Researcher: A helix-borne tyrosine stands out among the aromatic and charged residues of this site. The target is a Bacillota general stress protein with an FMN-binding split barrel domain.

Target: MEQQTKEAIIKLIENSRDAIACSIDSDGFPNAKNMFKIKHEGLKTFWFSTNTSAIRTSQWMHNSKSCIYFLDAEDFHGLMLTGHMKVFLDDETKQNFWKEGDEQYYPLGPTDPDYCMLCFTAEKGNYYHGLQKHLFSVEELQDYNRHAL

Starting 68-residue minibinder: MLSPEEEQAALERTPEYQSAVRKEVMEQRAAAFRARGGSIGTPPESLSPADAEEREALLVYIFNNPDD

Predicted complex (target, then binder):
Amino acid sequence: MEQQTKEAIIKLIENSRDAIACSIDSDGFPNAKNMFKIKHEGLKTFWFSTNTSAIRTSQWMHNSKSCIYFLDAEDFHGLMLTGHMKVFLDDETKQNFWKEGDEQYYPLGPTDPDYCMLCFTAEKGNYYHGLQKHLFSVEELQDYNRHAL
Amino acid sequence: MLSPEEEQAALERTPEYQSAVRKEVMEQRAAAFRARGGSIGTPPESLSPADAEEREALLVYIFNNPDD
């Protein structure tokens, strides 16, 4: 993959506050929800926050297969990342992402039972810009970057 | 074996209870926002700082809402 294309993918992610996250319901249909991206680490891991009671939380607990999608409608490019969503209910993970002001959403604080964290781990990507499409393995891109120092 | 106070405390520690409390609070905030002419569609830079913060809070609730 060209270096310019890798940089464009990273820039799309960095410029995005949210992503559409997808889950599989009990009937096997895809479900989709726009979610705020809390944090990301390159192209590999993406953190979101949601309600433990959310139907999507239950869906990912039953079937972790997922994708997330980033769209820039103004520049006609988009990125689908395919991978797995993991739900974190433990107080350590929840505390690590807790920020001042979050009590307005979760009044009982970092241990609020309806507060949970989600971590998406990306495995494959599909990026388009205009009429061009790029398919890639996330693991392959990470190994290349480590060697490039 | 639990006292009424202990039973209430246990109930309040469920996700379902907290979800219902948050829904009631946020629906009241959304209604007040709309009543003073607020809209999610208004660019945040054209809102007062207080209304821009309220717009953001309502968006977080909508994106985290369990029923959509």
């Amino acid at each position: 993959m060209e270096q310019q294309t890798k940089e464009a993918i990273i820039k799309l992610i960095e410029n995005s506050r949210d992503a559409i996250a997808c889950s599989i319901d009990s009937d096997g249909f895809p479900n989709a929800k726009n979610m705020f991206k809390i944090k990301h680490e390159g192209l590999k891991t993406f953190w979101f926050s949601t309600n433990t009671s959310a139907i999507r939380t239950s869906q990912w607990m039953h079937n972790s297969k997922s994708c997330i999608y980033f769209l820039d409608a103004e520049d006609f490019h988009g990125l689908m990342l395919t991978g797995h969503m993991k739900v974190f209910l433990d107080d350590e993970t929840k505390q690590n992402f807790w920020k001042e002001g979050d009590e307005q959403y979760y009044p009982l604080g970092p241990t609020d039972p309806d507060y949970c964290m989600l971590c998406f781990t990306a495995e494959k990507g599909n990026y388009y810009h205009g009429l061009q499409k790029h398919l890639f393995s996330v693991e392959e891109l990470q190994d290349y970057n480590r060697h490039a120092l | 074996m639990l006292s009424p106070e202990e039973e209430q405390a246990a109930l309040e520690r469920t996700p379902e209870y907290q979800s219902a409390v948050r829904k009631e609070v946020m629906e009241q905030r959304a209604a007040a926002f709309r009543a003073r002419g607020g809209s999610i569609g208004t660019p945040p830079e054209s809102l007062s700082p207080a209304d821009a913060e309220e717009r953001e809070a309502l968006l977080v609730y909508i994106f985290n809402n369990p029923d959509d």

Modeller: Every structure and binding effect here is computed, not measured.

Researcher: How would the binder replacement P66S change the interaction?

Modeller: It is predicted to strengthen it, and becomes the reference, the design we build on. Both proline and serine only graze the target from this loop. Binder Asn64 gains contact with target Met35 and a hydrogen bond to Phe36's backbone, so the benefit may be indirect.

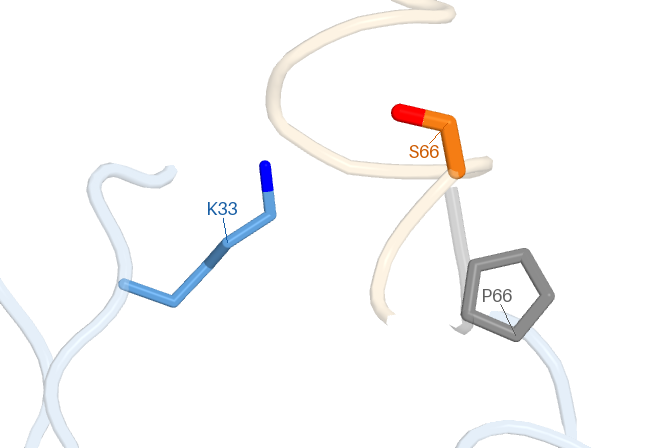
P66S beside target Lys33, with the old binder overlaid on the new pose, old side chain gray, new orange and target blue. Throughout, dashed lines are the polar contacts of just the one model drawn; the text goes by what most predictions agree on, which may be fewer bonds.

Researcher: How do P15W and N65Q affect the favourability of binding?

Modeller: Predicted favourability goes down. Both positions keep their target partners, but binder Arg13 loses target Leu108 and Thr111. Perhaps the bulkier side chains shift the binder.

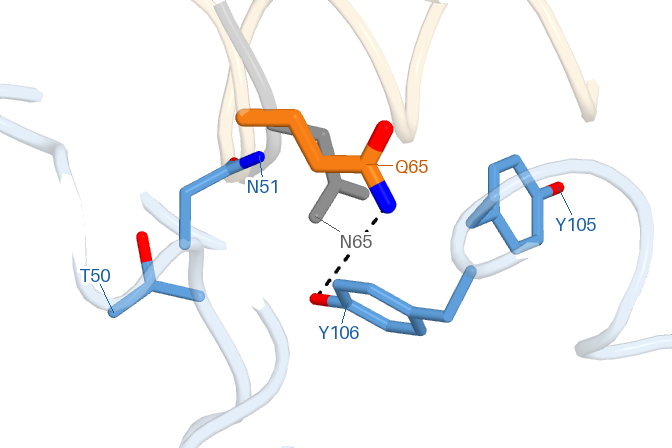
N65Q with target Asn51, Tyr105 and Tyr106.

Researcher: I'm considering ordering N65D. Does it bind better or worse?

Modeller: About the same in the predictions, so Asn65 stays. Aspartate gives up hydrogen bonds to target Asn51 and Tyr106, while binder Arg22 gains a salt bridge to target Asp112, possibly compensating.

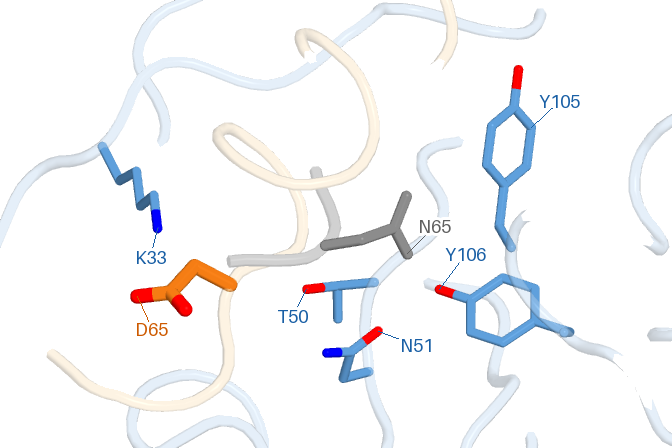
N65D with target Lys33, Asn51 and Tyr106.

Researcher: Which binds more tightly, A57P with V60F or the reference?

Modeller: The reference is expected to. Pro57 trades a backbone hydrogen bond to target Tyr105 for contact with it and Gln104, while Phe60 additionally reaches target Ile38. Proline may strain the binder's third helix, or phenylalanine may crowd the site.

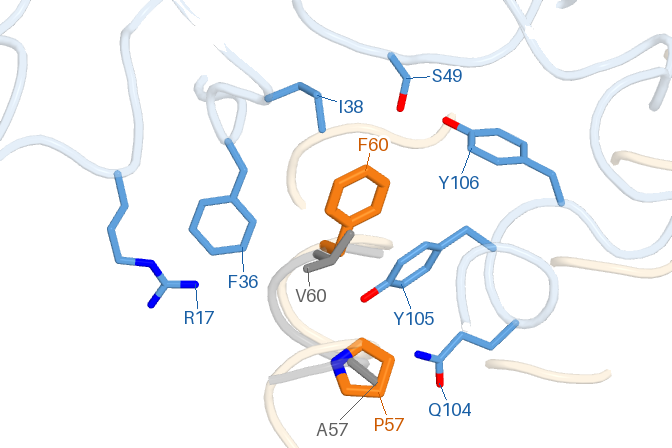
V60F and A57P with target Phe36, Ile38, Gln104 and Tyr105.

Researcher: Is L59M beneficial, detrimental or neutral?

Modeller: Neutral for modelled binding, so Leu59 stays. Either side chain rests against target Phe36, which apparently accepts both similarly sized hydrophobic groups.

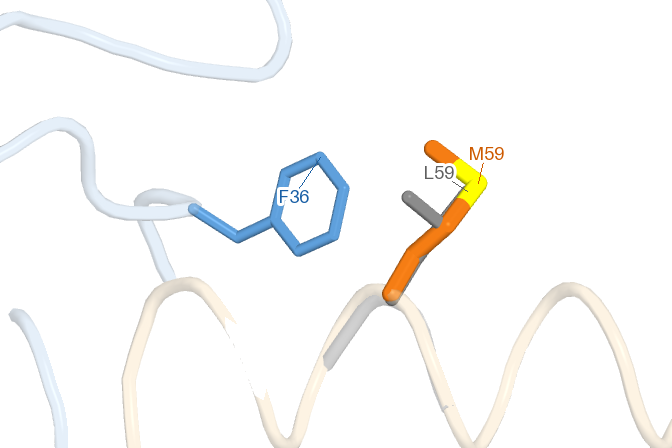
L59M beside target Phe36.

Researcher: With R22M and D68Y, is binding tighter or looser?

Modeller: Tighter, by prediction, and both carry forward. Position 22, in the second helix, gives up a salt bridge to target Asp114 and lies against Gln104, Tyr105 and Pro107. Binder Met26 also meets that tyrosine, while position 68 remains peripheral. Nonpolar cover for the ring may help, though neither replacement is isolated.

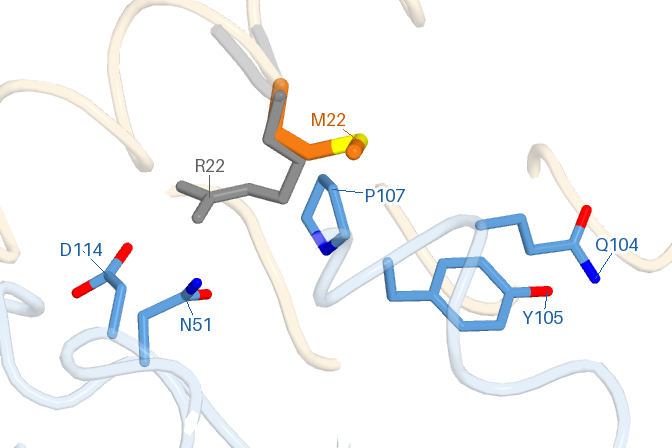
R22M with target Gln104, Tyr105, Pro107 and Asp114.

Researcher: What would M22R with V60P do to the interaction?

Modeller: It would weaken it, the predictions say. Arg22 regains target Asp114 but abandons methionine's contacts. Pro60 still touches target Phe36 and Tyr105, yet may distort its helix.

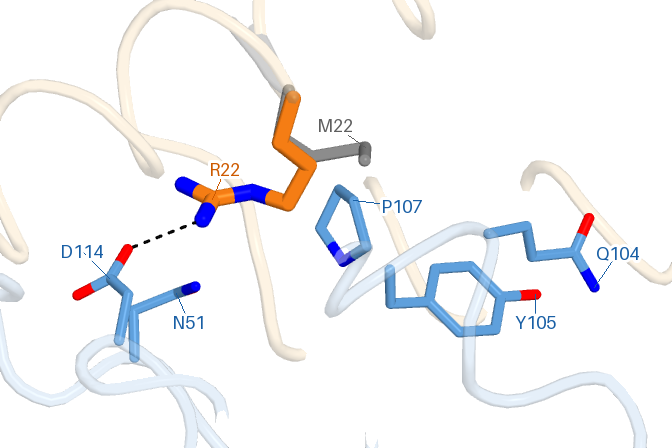
M22R with target Tyr105, Pro107 and Asp114.

Researcher: How does V60P alone affect favourability?

Modeller: Computed favourability falls. Valine touches target Phe36 and Tyr105, whereas proline here keeps only Tyr105. Proline lacks the amide hydrogen a helix needs, which could matter in both rounds.

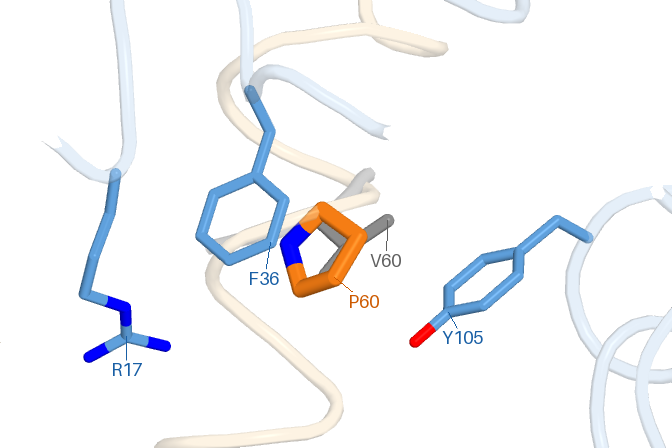
V60P with target Phe36 and Tyr105.

Researcher: Would a variant with R13Y and E56K bind better or worse?

Modeller: Far worse, as modelled. Tyr13 preserves arginine's contacts with target Leu108 and Thr111. Lys56, however, turns a salt bridge with target Arg17 into a meeting of positive charges, making it the likelier cause.

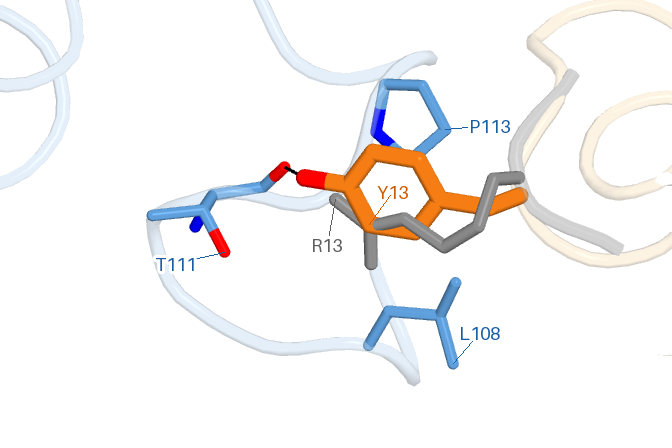
R13Y with target Leu108, Thr111 and Pro113.

Researcher: Compare P15N plus L59F with the reference. Which holds more tightly?

Modeller: The reference, by a wide predicted margin. Pro15 touches target Thr52, Pro113 and Asp114; asparagine keeps only Pro113, and binder Arg13 loses its hold. Phe59 still meets target Phe36, so I suspect mainly the loss of proline's compact fit.

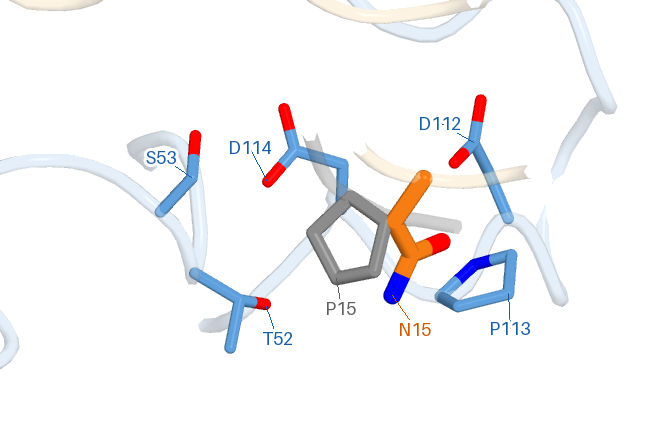
P15N with target Thr52, Pro113 and Asp114.

Researcher: Which label fits M22T with N64Y?

Modeller: Strongly detrimental to predicted binding. The shorter Thr22 retains only target Tyr105. Tyr64 reaches new neighbours but forfeits asparagine's hydrogen bonds to the target backbone at Phe36 and Ser49, which bulk may not replace.

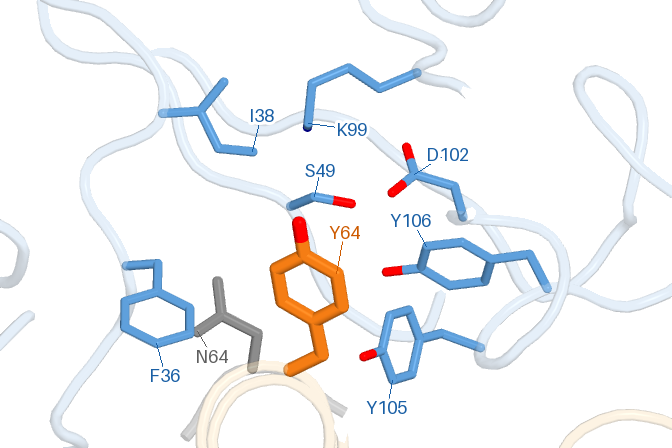
N64Y with target Phe36, Ile38, Ser49 and Tyr106.

Researcher: Do F63Y and N65M make binding tighter or looser?

Modeller: Tighter, as computed, and both join the reference. Tyr63 keeps target Lys33 and Phe36 but leaves Asn34. Met65 loses the hydrogen bond to target Tyr106, yet still lies against Tyr105 and Tyr106 and bonds to Asn51 through its own backbone. Methionine may suit those rings, but the credit belongs to the pair.

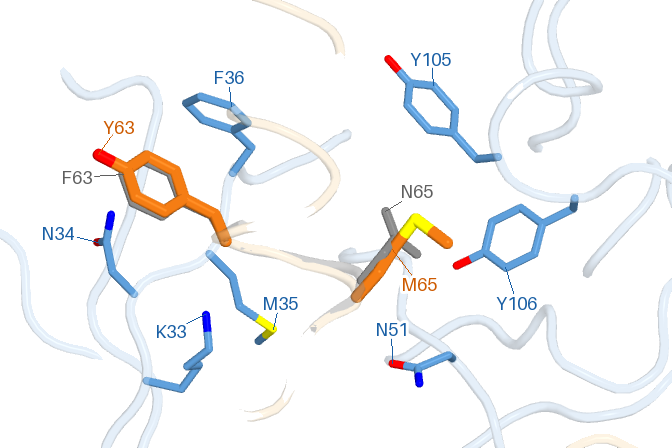
N65M and F63Y with target Phe36, Asn51, Tyr105 and Tyr106.

Researcher: How would A57R with M65G alter the interaction?

Modeller: They are expected to weaken it. Arg57 gains a hydrogen bond to target Gln104 as binder Arg29 loses its own. Glycine leaves both target tyrosines and may loosen the helix.

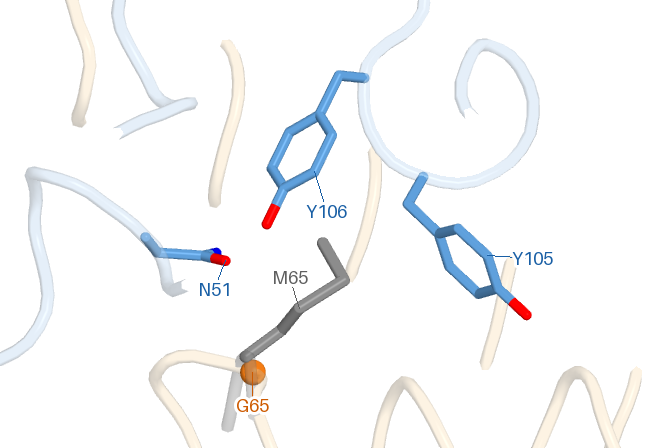
M65G with target Asn51, Tyr105 and Tyr106.

Researcher: What happens to favourability with N64K and M65Q?

Modeller: It drops in the predictions. Lys64 hydrogen-bonds to target Ser49 and Tyr106 but leaves Met35 and Phe36, while Gln65 slips off the tyrosines. The new bonds apparently fail to compensate.

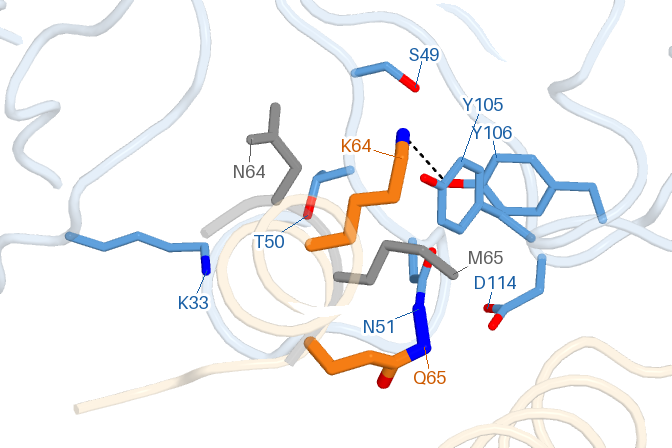
N64K and M65Q with target Ser49, Tyr105 and Tyr106.

Researcher: If I order R13M with D67K, should I expect better or worse binding?

Modeller: Expect far worse. Arg13 originally holds target Leu108 and Thr111, and Asp67 brushes target Arg56. Lysine might be repelled there, but the variant cannot be placed reliably, so contacts cannot explain the result.

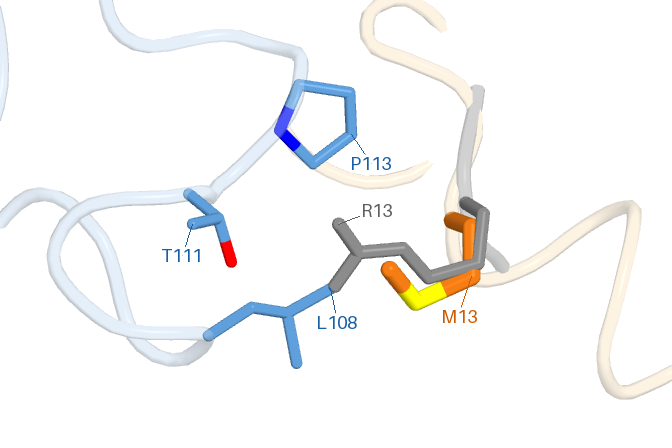
R13M overlaid on the earlier design's pose, with target Leu108, Thr111 and Pro113.

Researcher: Which is tighter, E16Q with M65E or the reference?

Modeller: The reference is predicted to be much tighter. Position 16 has little contact either way. Glu65 leaves the target tyrosines, and binder Asn64 loses target Met35 and Phe36. Aspartate at 65 is tolerated in an earlier background, so charge alone is a doubtful explanation.

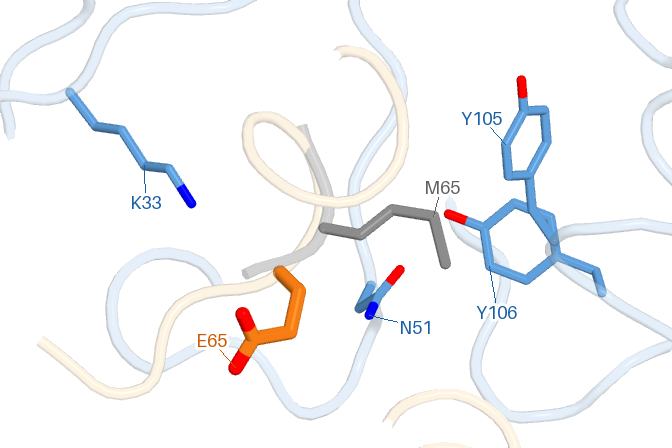
M65E with target Lys33, Asn51, Tyr105 and Tyr106.

Researcher: How would you label V60R with M65R?

Modeller: Highly detrimental to modelled binding. Arg60 keeps valine's partners and adds a salt bridge to target Asp102, but Arg65 makes no lasting contact, and binder Arg55 nears target Arg17. Lost packing and repulsion probably outweigh the gain.

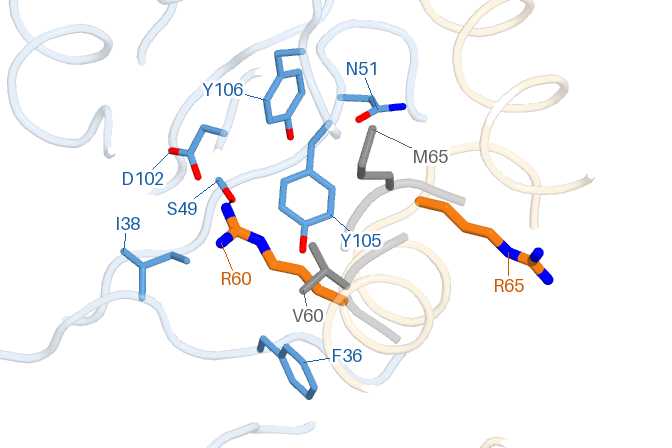
M65R and V60R with target Phe36, Asp102, Tyr105 and Tyr106.

Researcher: Which design is best overall?

Modeller: The one carrying R22M, F63Y, N65M, P66S and D68Y. It is predicted to bind far better than the start, with a confidently modelled interface.

Final sequence: MLSPEEEQAALERTPEYQSAVMKEVMEQRAAAFRARGGSIGTPPESLSPADAEEREALLVYIYNMSDY

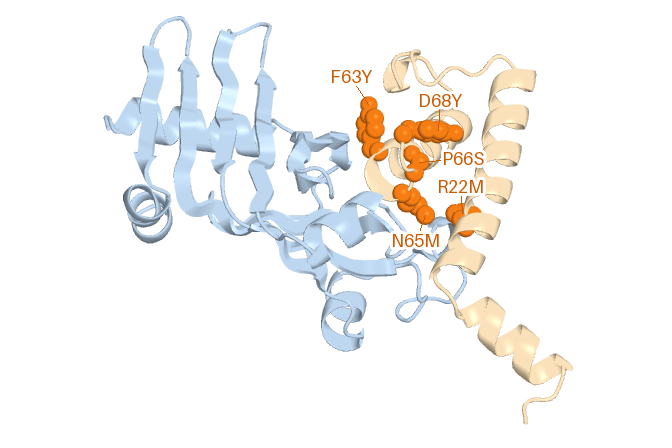
The final complex, with the target pale blue, the binder pale orange and changed side chains as orange spheres.

Researcher: What does this target want from a binder?

Modeller: The predictions favor hydrophobic cover for its aromatic residues. Binder Met22, Met26, Ala57, Val60 and Met65 surround target Tyr105. Target Phe36 takes leucine or methionine at binder position 59, valine at 60 and an aromatic ring at 63.

They also favor well-placed anchors on the binder: Asn64 hydrogen-bonding to the target backbone, acidic Glu56 facing target Arg17, and Arg13 with compact Pro15 along the target loop from Leu108 to Asp114.

They disfavor proline at binder position 60. Judging only from paired replacements, they also argue against positive charge at 56, larger residues at 64, replacing Pro15, and exchanging Met65 for glycine or a polar or charged side chain.